The target is ribosome-binding factor A from Helicobacter pylori: MNAHKERLESNLLELLQEALASLNDGELNSLSVTKVECSKGKHHAYVFVLSSDHKILSKLKKAEGLIRQFVLQASGWFKCPKLSFVLDNSLEKQLRLDAIFNEIAKGKGND

Starting antibody Fv, with heavy (HC) and light (LC) chains each numbered sequentially: VH: QVQLLQSGAELVRPGSSVKISCKASGYTFTNYYIHWVKQRPGQGLEWIGQIFPGSGSAHYNGNFRDKATLTADKSSSTAYMHLSSLTSEDSAVYFCARPTVTKGYTAYWGQGTLVTVSA VL: DIQMTQSPASLSVSVGETVTITCRASENIDDELIWYQQKQGKSPQLLVYAADKLADGVPSRFSGSGSGTQYSLKINSLQSEDFGSYYCQHHSFEDSTFGAGTKLEIK

Predicted structure:
């Protein structure tokens, strides 16, 4: 992965986080962007948001125009990639693993 | 209307430092990058770096990484550039600018700040 | 880092002539290029963005062209107010690079 792609993804992540925070929707304006993965040069990006609620994907898709407008206005960048929003449920997975390990430890201790 | 008003001219000695301000008005300061540009007398334009005031995150031209530090004060809507270890090579006009795209690209520029480094 | 090679460094021409200024990028910059005009003692003024899009209020005698690594600014039928310095700029979110500039002088 080249350094230019990493800087693009990092700067876009920062801008997308600010763009979400600027929305008037309480569910959307509290989301955390955990990863941005650009593809096709600068034409498309996957945007990973920390959530297990699939309903927010349709809300994000409806808000895509406003989000992209914020990126262009904030950066002066001539191009903003098309955005595909993806749920990042890594926190939920980690909490499940912790719960499983806690149950194993309790069972082992009872043994 | 959008305005970027820069601090006045500076006359400083080699080895010292200087801090230049760029006061923004007419827009939401925290939502736009501010760029800094150097122009030595009779020379071309040179990009120094950019800052996003909403997060305070800054990125620099490699030639300026050890020379310039960009900061922003949200409460006063003012961006700052600190220049350290000044030499005669730092004598220049310094501009701040706020690029944006709405229906098309535009950029608002400060009036420039002359820094003269003289023994 | 991307290098921008702008030519010529200076040009002495008469009102009514047609001028072409060029910028070459060290790698493909995908039309992420701006042209500025700067008068002595003034801030840069936008002429062209995204390689070929004319900024609002800029006379149609100015035009930008090019793609990939080679870009040009053309000024048809020069007017007296067109004398000054011209800069290309590669503009992206991760860095920015100006060409060295072209000083356009009256002959």
């Amino acid at each position: 992965m080249n350094a230019h792609k990493e800087r693009l993804e990092s700067n876009l992540l920062e801008l997308l986080q600010e763009a979400l925070a600027s929305l008037n929707d309480g569910e959307l304006n509290s989301l955390s962007v955990t990863k941005v993965e650009c593809s096709k040069g600068k034409h498309h990006a996957y945007v990973f948001v920390l959530s297990s609620d699939h309903k927010i994907l349709s809300k994000l898709k409806k808000a895509e125009g406003l989000i992209r407008q914020f990126v262009l206005q904030a950066s002066g960048w001539f191009k903003c990639p098309k955005l595909s929003f993806v749920l990042d449920n890594s926190l939920e997975k980690q909490l499940r693993l912790d719960a499983i390990f806690n149950e194993i430890a309790k069972g082992k201790g009872n043994d | 209307q959008v305005q970027l008003l820069q601090s006045g001219a500076e006359l400083v000695r080699p080895g010292s430092s200087v801090k230049i301000s760029c006061k923004a008005s007419g827009y939401t300061f925290t939502n736009y990058y501010i760029h800094w540009v150097k122009q030595r007398p009779g020379q071309g334009l040179e990009w120094i770096g950019q800052i996003f005031p909403g997060s305070g995150s800054a990125h620099y031209n490699g030639n300026f990484r050890d020379k310039a530090t960009l900061t922003a004060d949200k409460s006063s809507s003012t961006a700052y550039m600190h220049l350290s270890s000044l030499t005669s090579e730092d004598s220049a006009v310094y501009f701040c600018a706020r690029p944006t795209v709405t229906k098309g690209y535009t950029a608002y520029w400060g009036q420039g700040t002359l820094v003269t480094v003289s023994a | 880092d991307i290098q921008m090679t702008q030519s010529p460094a200076s040009l002495s021409v008469s009102v009514g002539e047609t001028v072409t200024i060029t910028c070459r990028a060290s790698e493909n910059i995908d039309d992420e290029l701006i042209w500025y005009q700067q008068k002595q003692g003034k801030s840069p003024q936008l002429l062209v963005y995204a390689a070929d899009k004319l900024a609002d209020g800029v006379p149609s005698r100015f035009s930008g062209s090019g793609s990939g690594t080679q870009y040009s600014l053309k000024i048809n039928s020069l007017q007296s107010e067109d004398f000054g310095s011209y800069y290309c700029q590669h503009h992206s979110f991760e860095d920015s690079t100006f060409g060295a500039g072209t000083k356009l002088e009256i002959k």

All structures and effects on binding described here come from computation, and none has been measured in an experiment.

With the replacement LC Glu32Asp, predicted binding holds about steady relative to the starting design. In CDR-L1, the glutamate forms a salt bridge with target Lys42 and rests against target Phe78. The shorter aspartate gives up both and pairs with target Lys79, so one salt bridge may be compensating for another. The starting sequence remains the working design.

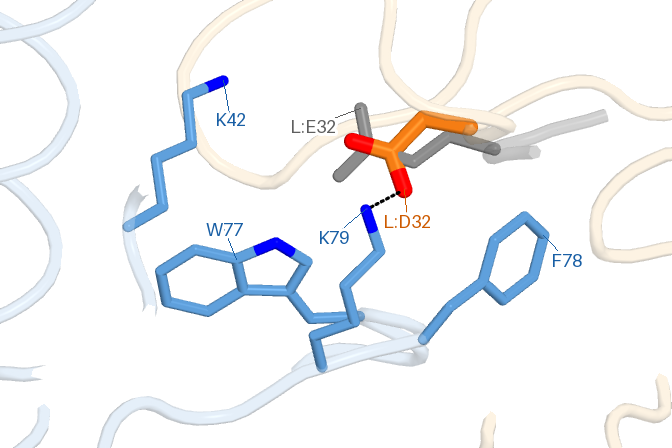
LC Glu32Asp, with the old side chain in gray, the new one in orange, and target Lys42, Trp77, Phe78 and Lys79 in blue. Here and below, any dashes link polar atoms that lie close in one sampled model; a bond that most other predictions lack is treated as absent in the text.

Compared with the working design, HC Tyr105Gly is predicted to bind far worse. The CDR-H3 tyrosine lies against target Gly76 and Phe78, whereas glycine makes no lasting contact. In the same loop, HC Thr100 loses its hydrogen bond to the target Gln73 backbone, and HC Val101 loses its backbone hydrogen bond and packing with target Leu72. A new hydrogen bond from LC His91 to the target Ser75 backbone does not make up the difference. The ring probably both covers the target surface and supports the shape of CDR-H3. Tyrosine is retained.

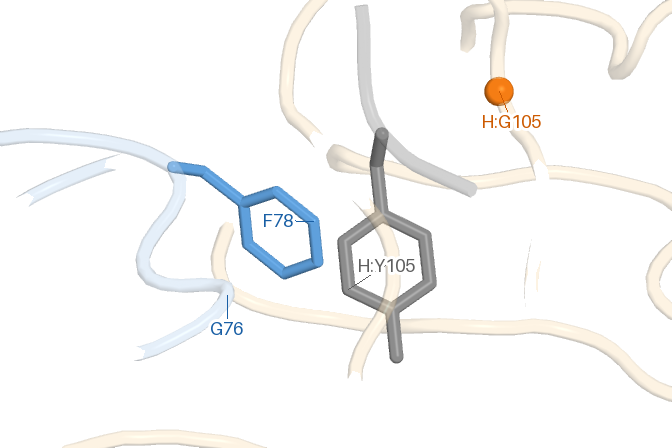
HC Tyr105Gly with target Gly76 and Phe78.

For HC Gly54Ile, the calculation gives improved binding. This CDR-H2 glycine only grazes target Glu18, while isoleucine packs against it. Nearby, HC Phe52 gains contact with target Ala74, although HC Asn31 leaves target Phe70. The benefit plausibly comes from added buried surface, since even a charged glutamate has methylene groups on which a nonpolar side chain can rest. This becomes the working design.

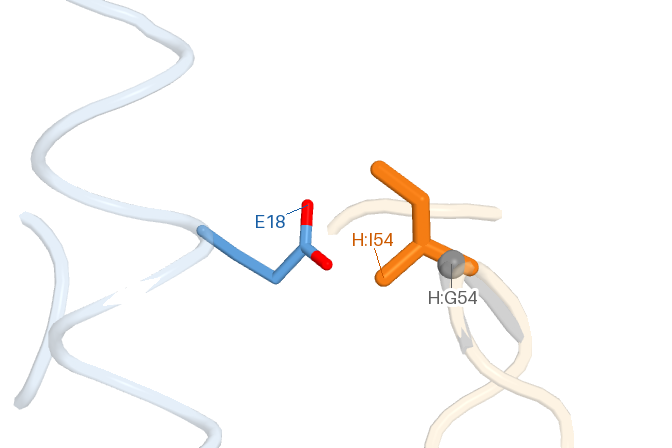
HC Gly54Ile with target Glu18.

Better binding is the expected result of LC Asp95Leu. The CDR-L3 aspartate makes marginal contact with target His4 and Arg7, and leucine merely brushes Arg7. Elsewhere, HC Thr102 loses its packing with target Gln73, and LC Phe93 its backbone hydrogen bond to target Asn11. These contacts do not explain the gain, though removing a poorly paired charge from the edge of the interface might contribute. The leucine is carried forward alongside HC Ile54.

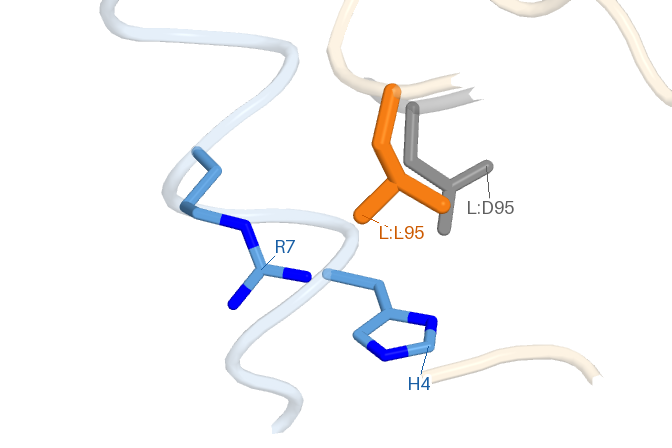
LC Asp95Leu with target His4 and Arg7.

As far as modelled binding goes, LC Leu95Ile is detrimental. Leucine has only a glancing contact with target Arg7, whereas isoleucine settles against target His4, so closer contact here does not ensure a better result. The two side chains are isomers, and the branch next to the backbone in isoleucine may suit this loop less well. The working design keeps leucine.

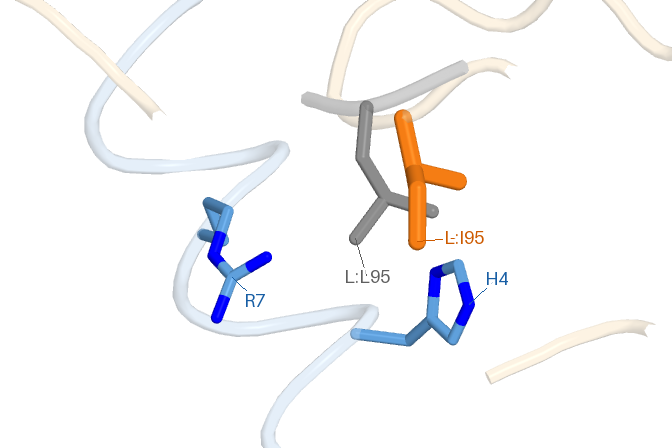
LC Leu95Ile with target His4 and Arg7.

LC Phe93Ser weakens predicted affinity for the target. The CDR-L3 phenylalanine occupies a largely nonpolar patch formed by target Leu8, Asn11, Leu12 and Leu15 on one helix, together with Ser75 and Trp77. Serine gains a backbone hydrogen bond to Asn11 but packs only against Leu8 and Trp77. Among other shifts, LC Glu32 loses its hydrogen bond to target Trp77, and HC Tyr105 its contact with target Gly76. A small polar side chain probably leaves the patch underfilled, and the replacement is dropped.

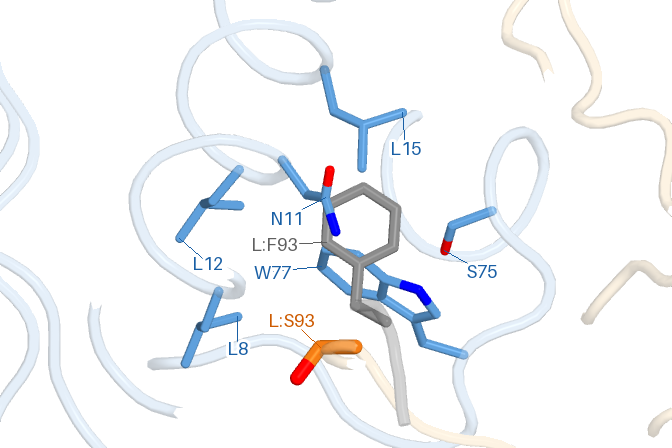
LC Phe93Ser with target Leu8, Asn11, Leu12, Leu15, Ser75 and Trp77.

With LC Phe93Leu, computed binding improves. Leucine gives up the ring's contacts with target Leu8 and Ser75, keeps those with Asn11, Leu12, Leu15 and Trp77, and forms a backbone hydrogen bond to Asn11. Serine also allows that bond, so it is unlikely to account for the gain alone. Leucine may be large enough to cover the nonpolar patch yet compact enough to let the backbone approach the helix. The replacement joins HC Ile54 and LC Leu95 in the working design.

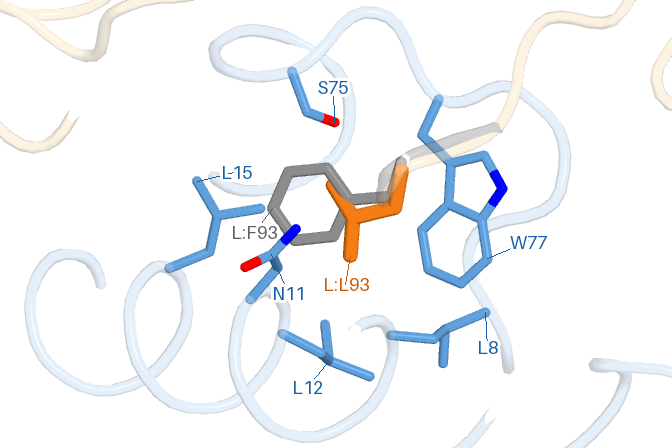
LC Phe93Leu with target Leu8, Asn11, Leu12, Leu15, Ser75 and Trp77.

Against the working design, HC Tyr105Phe is predicted to bind about equally well. Phenylalanine covers target Gly76 and Phe78 as tyrosine does, and LC Leu93 picks up contact with target Leu8. Set beside the large loss with glycine, this suggests that the ring matters at this position and the hydroxyl is dispensable. Tyrosine stays.

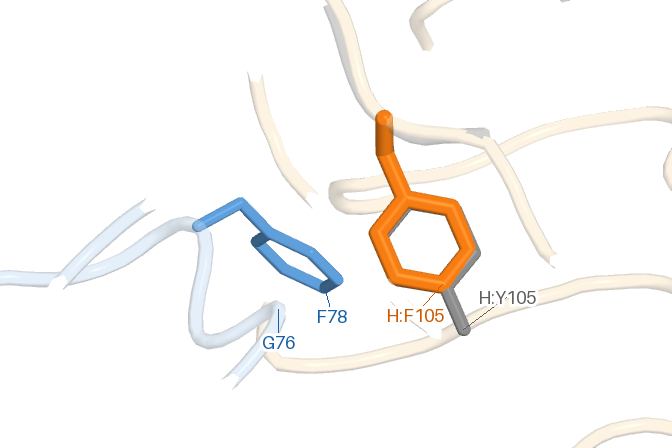
HC Tyr105Phe with target Gly76 and Phe78.

For HC Phe29Leu, the model returns essentially unaltered binding. Neither residue at this CDR-H1 position is in sustained contact with the target. The changes are indirect and may offset one another: HC Thr102 meets target Gln73 and LC Ser92 hydrogen-bonds to target Lys42, while HC Phe52 loses target Ala74. The replacement is not adopted.

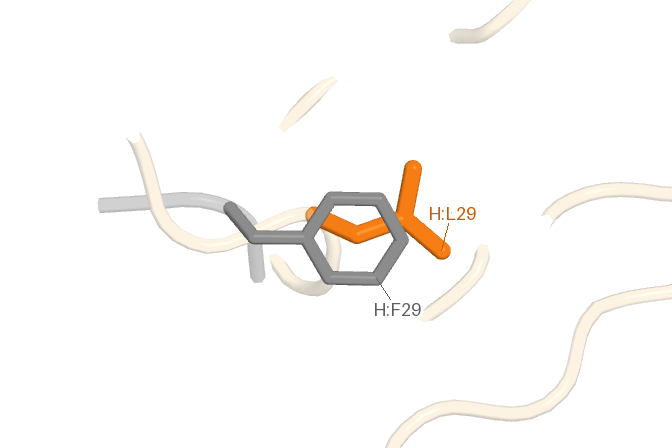
HC Phe29Leu, with no target residue near enough to be shown.

Little change in binding is expected from HC His59Tyr. The CDR-H2 histidine both hydrogen-bonds to target Asn11 and packs against it. Tyrosine does the same and also reaches target Arg7, with no evident benefit. Either polar ring appears able to partner the asparagine amide, and the working design retains histidine.

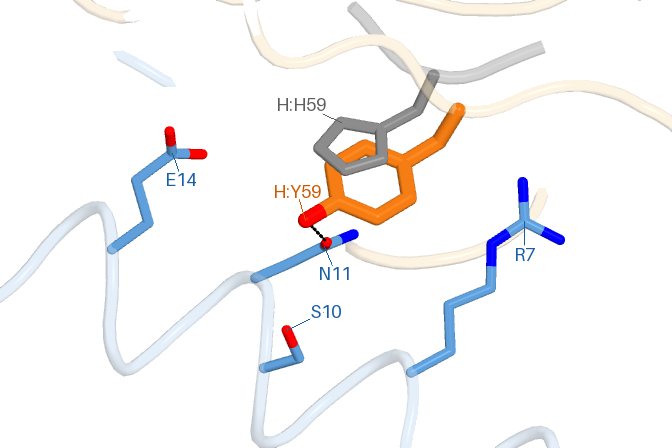
HC His59Tyr with target Arg7, Ser10, Asn11 and Glu14.

In terms of predicted binding, HC Tyr32Gln is about neutral. The CDR-H1 tyrosine leans on target Gln73, whereas glutamine only skims Gln73 and Ala74. HC Phe52 also loses target Ala74. In exchange, HC Asn31 contacts target Phe70, LC Leu93 contacts target Leu8, and HC Val101 forms a backbone-to-backbone hydrogen bond with target Gln73. These adjustments may compensate for the missing ring. The working design is unchanged.

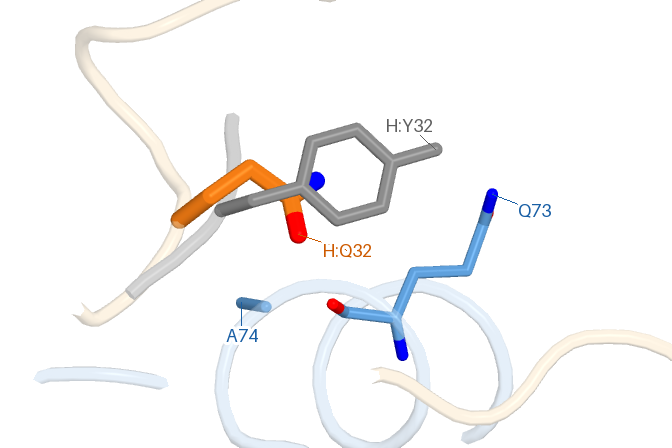
HC Tyr32Gln with target Gln73 and Ala74.

LC Asp31Ser leaves computed affinity much as it is. Both aspartate and serine at this CDR-L1 position make only faint contact with target Phe78, and no contacts change elsewhere. The negative charge seems to contribute little here, and the replacement is not carried forward.

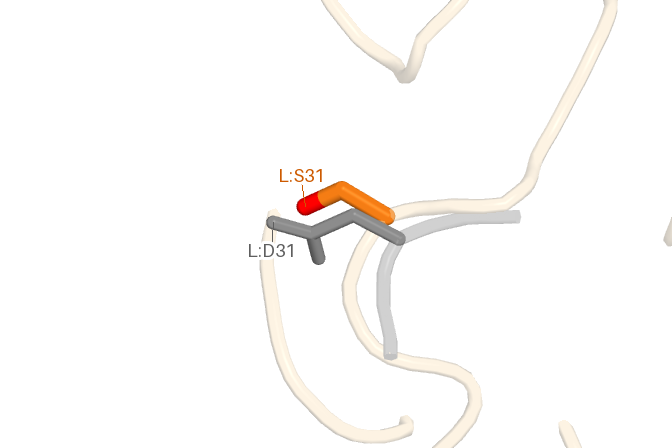
LC Asp31Ser, with no target residue close enough to be drawn.

With LC Leu95Tyr, modelled binding stays about level. In the current working design, leucine lightly touches target His4. Tyrosine has no persistent target contact, although nearby LC Ser92 gains a hydrogen bond to target Lys42. Since tyrosine matches leucine, while aspartate and isoleucine fall below it in the earlier designs, this position may act through the shape or surroundings of CDR-L3 more than through direct contact. Leucine is kept.

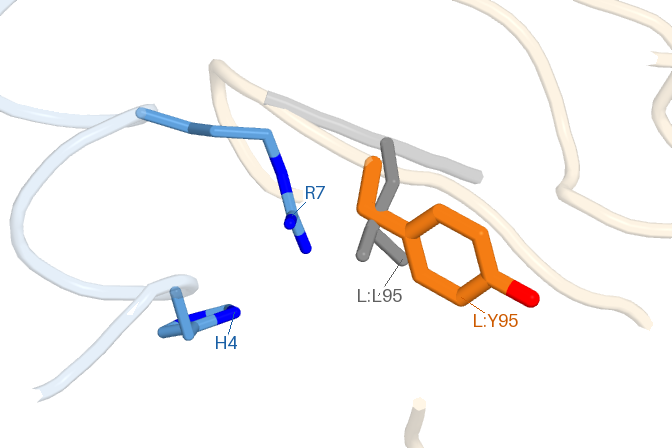
LC Leu95Tyr with target His4 and Arg7.

Relative to the working design, LC Tyr49His is predicted to bind worse. This framework residue packs against target Phe78 before and after, and the only contact change is a gain between LC Leu93 and target Leu8, so the contacts leave the loss unexplained. The smaller, more polar imidazole may be a poorer partner for the target's phenyl ring. Tyrosine remains in place.

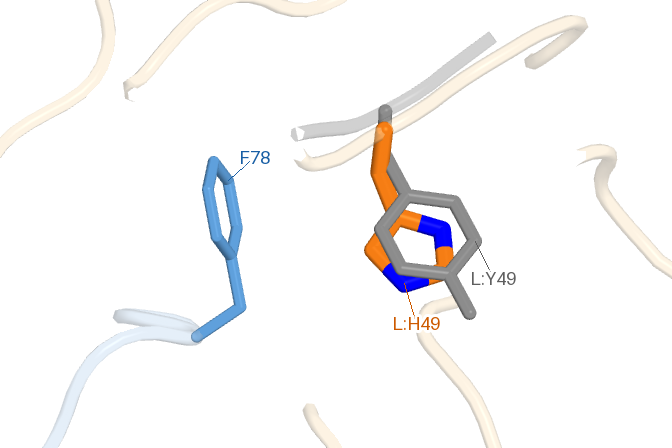
LC Tyr49His with target Phe78.

For HC Tyr33Arg, the calculation shows roughly unchanged binding. The CDR-H1 tyrosine contacts target Leu15, Ala74 and Ser75, and its backbone hydrogen-bonds to that of Ala74. Arginine preserves this bond and the packing with Leu15 and Ser75, adding a hydrogen bond to target Asn11 and a salt bridge with target Glu14. LC Asp1 also pairs with target Arg7, but LC Leu93 loses its backbone hydrogen bond to Asn11. That loss, along with the cost of stripping water from charged groups, may cancel the new polar interactions. The replacement is not adopted.

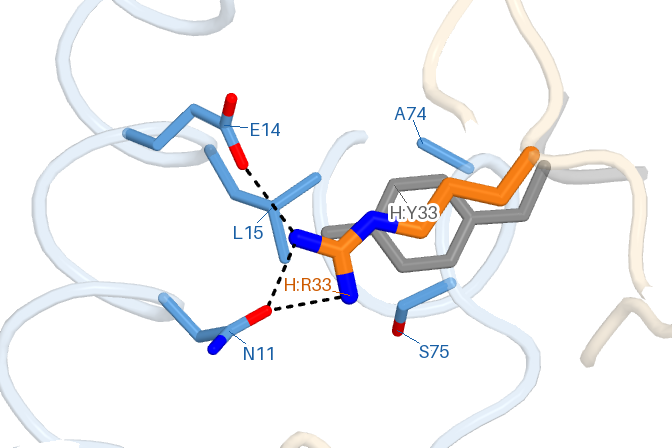
HC Tyr33Arg with target Asn11, Glu14, Leu15, Ala74 and Ser75.

The best design overall combines HC Gly54Ile, LC Asp95Leu and LC Phe93Leu. It is predicted to bind far better than the starting Fv, and its interface is modelled with confidence.

Final sequence: VH: QVQLLQSGAELVRPGSSVKISCKASGYTFTNYYIHWVKQRPGQGLEWIGQIFPISGSAHYNGNFRDKATLTADKSSSTAYMHLSSLTSEDSAVYFCARPTVTKGYTAYWGQGTLVTVSA VL: DIQMTQSPASLSVSVGETVTITCRASENIDDELIWYQQKQGKSPQLLVYAADKLADGVPSRFSGSGSGTQYSLKINSLQSEDFGSYYCQHHSLELSTFGAGTKLEIK

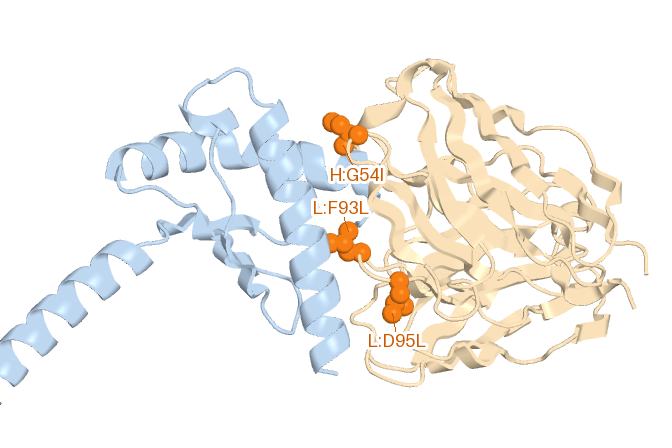
The final complex, with the target in pale blue, the binder in pale orange and the side chains that differ from the start as orange spheres.

The predictions favor a binder that covers two neighboring target surfaces with well-fitted, largely nonpolar side chains. The first is the loop from Gly76 to Lys79, where Phe78 is surrounded by HC Val101 and Tyr105 and by LC Ile34, Tyr49, Ala50 and His91. An aromatic ring, tyrosine or phenylalanine, is favored at HC 105, and tyrosine is preferred to histidine at LC 49. HC Tyr33, Thr100 and Val101 and LC His91 hydrogen-bond to the target backbone leading into this loop, while either acidic residue at LC 32 finds a target lysine.

The second surface is the helix face running from target His4 to Glu18. Here the predictions favor leucine at LC 93, against target Leu12, Leu15 and the adjoining Trp77, and isoleucine over glycine at HC 54, against Glu18. The polar side chains of this helix are met by HC Ser55 and Ser57 at Glu14, and by histidine or tyrosine at HC 59 for Asn11. At the margin, LC 95 does best with leucine or tyrosine.

The choices to avoid are glycine at HC 105 above all, then serine at LC 93, histidine at LC 49, and aspartate or isoleucine at LC 95. Extra hydrogen bonds or salt bridges are not enough in themselves to improve predicted binding.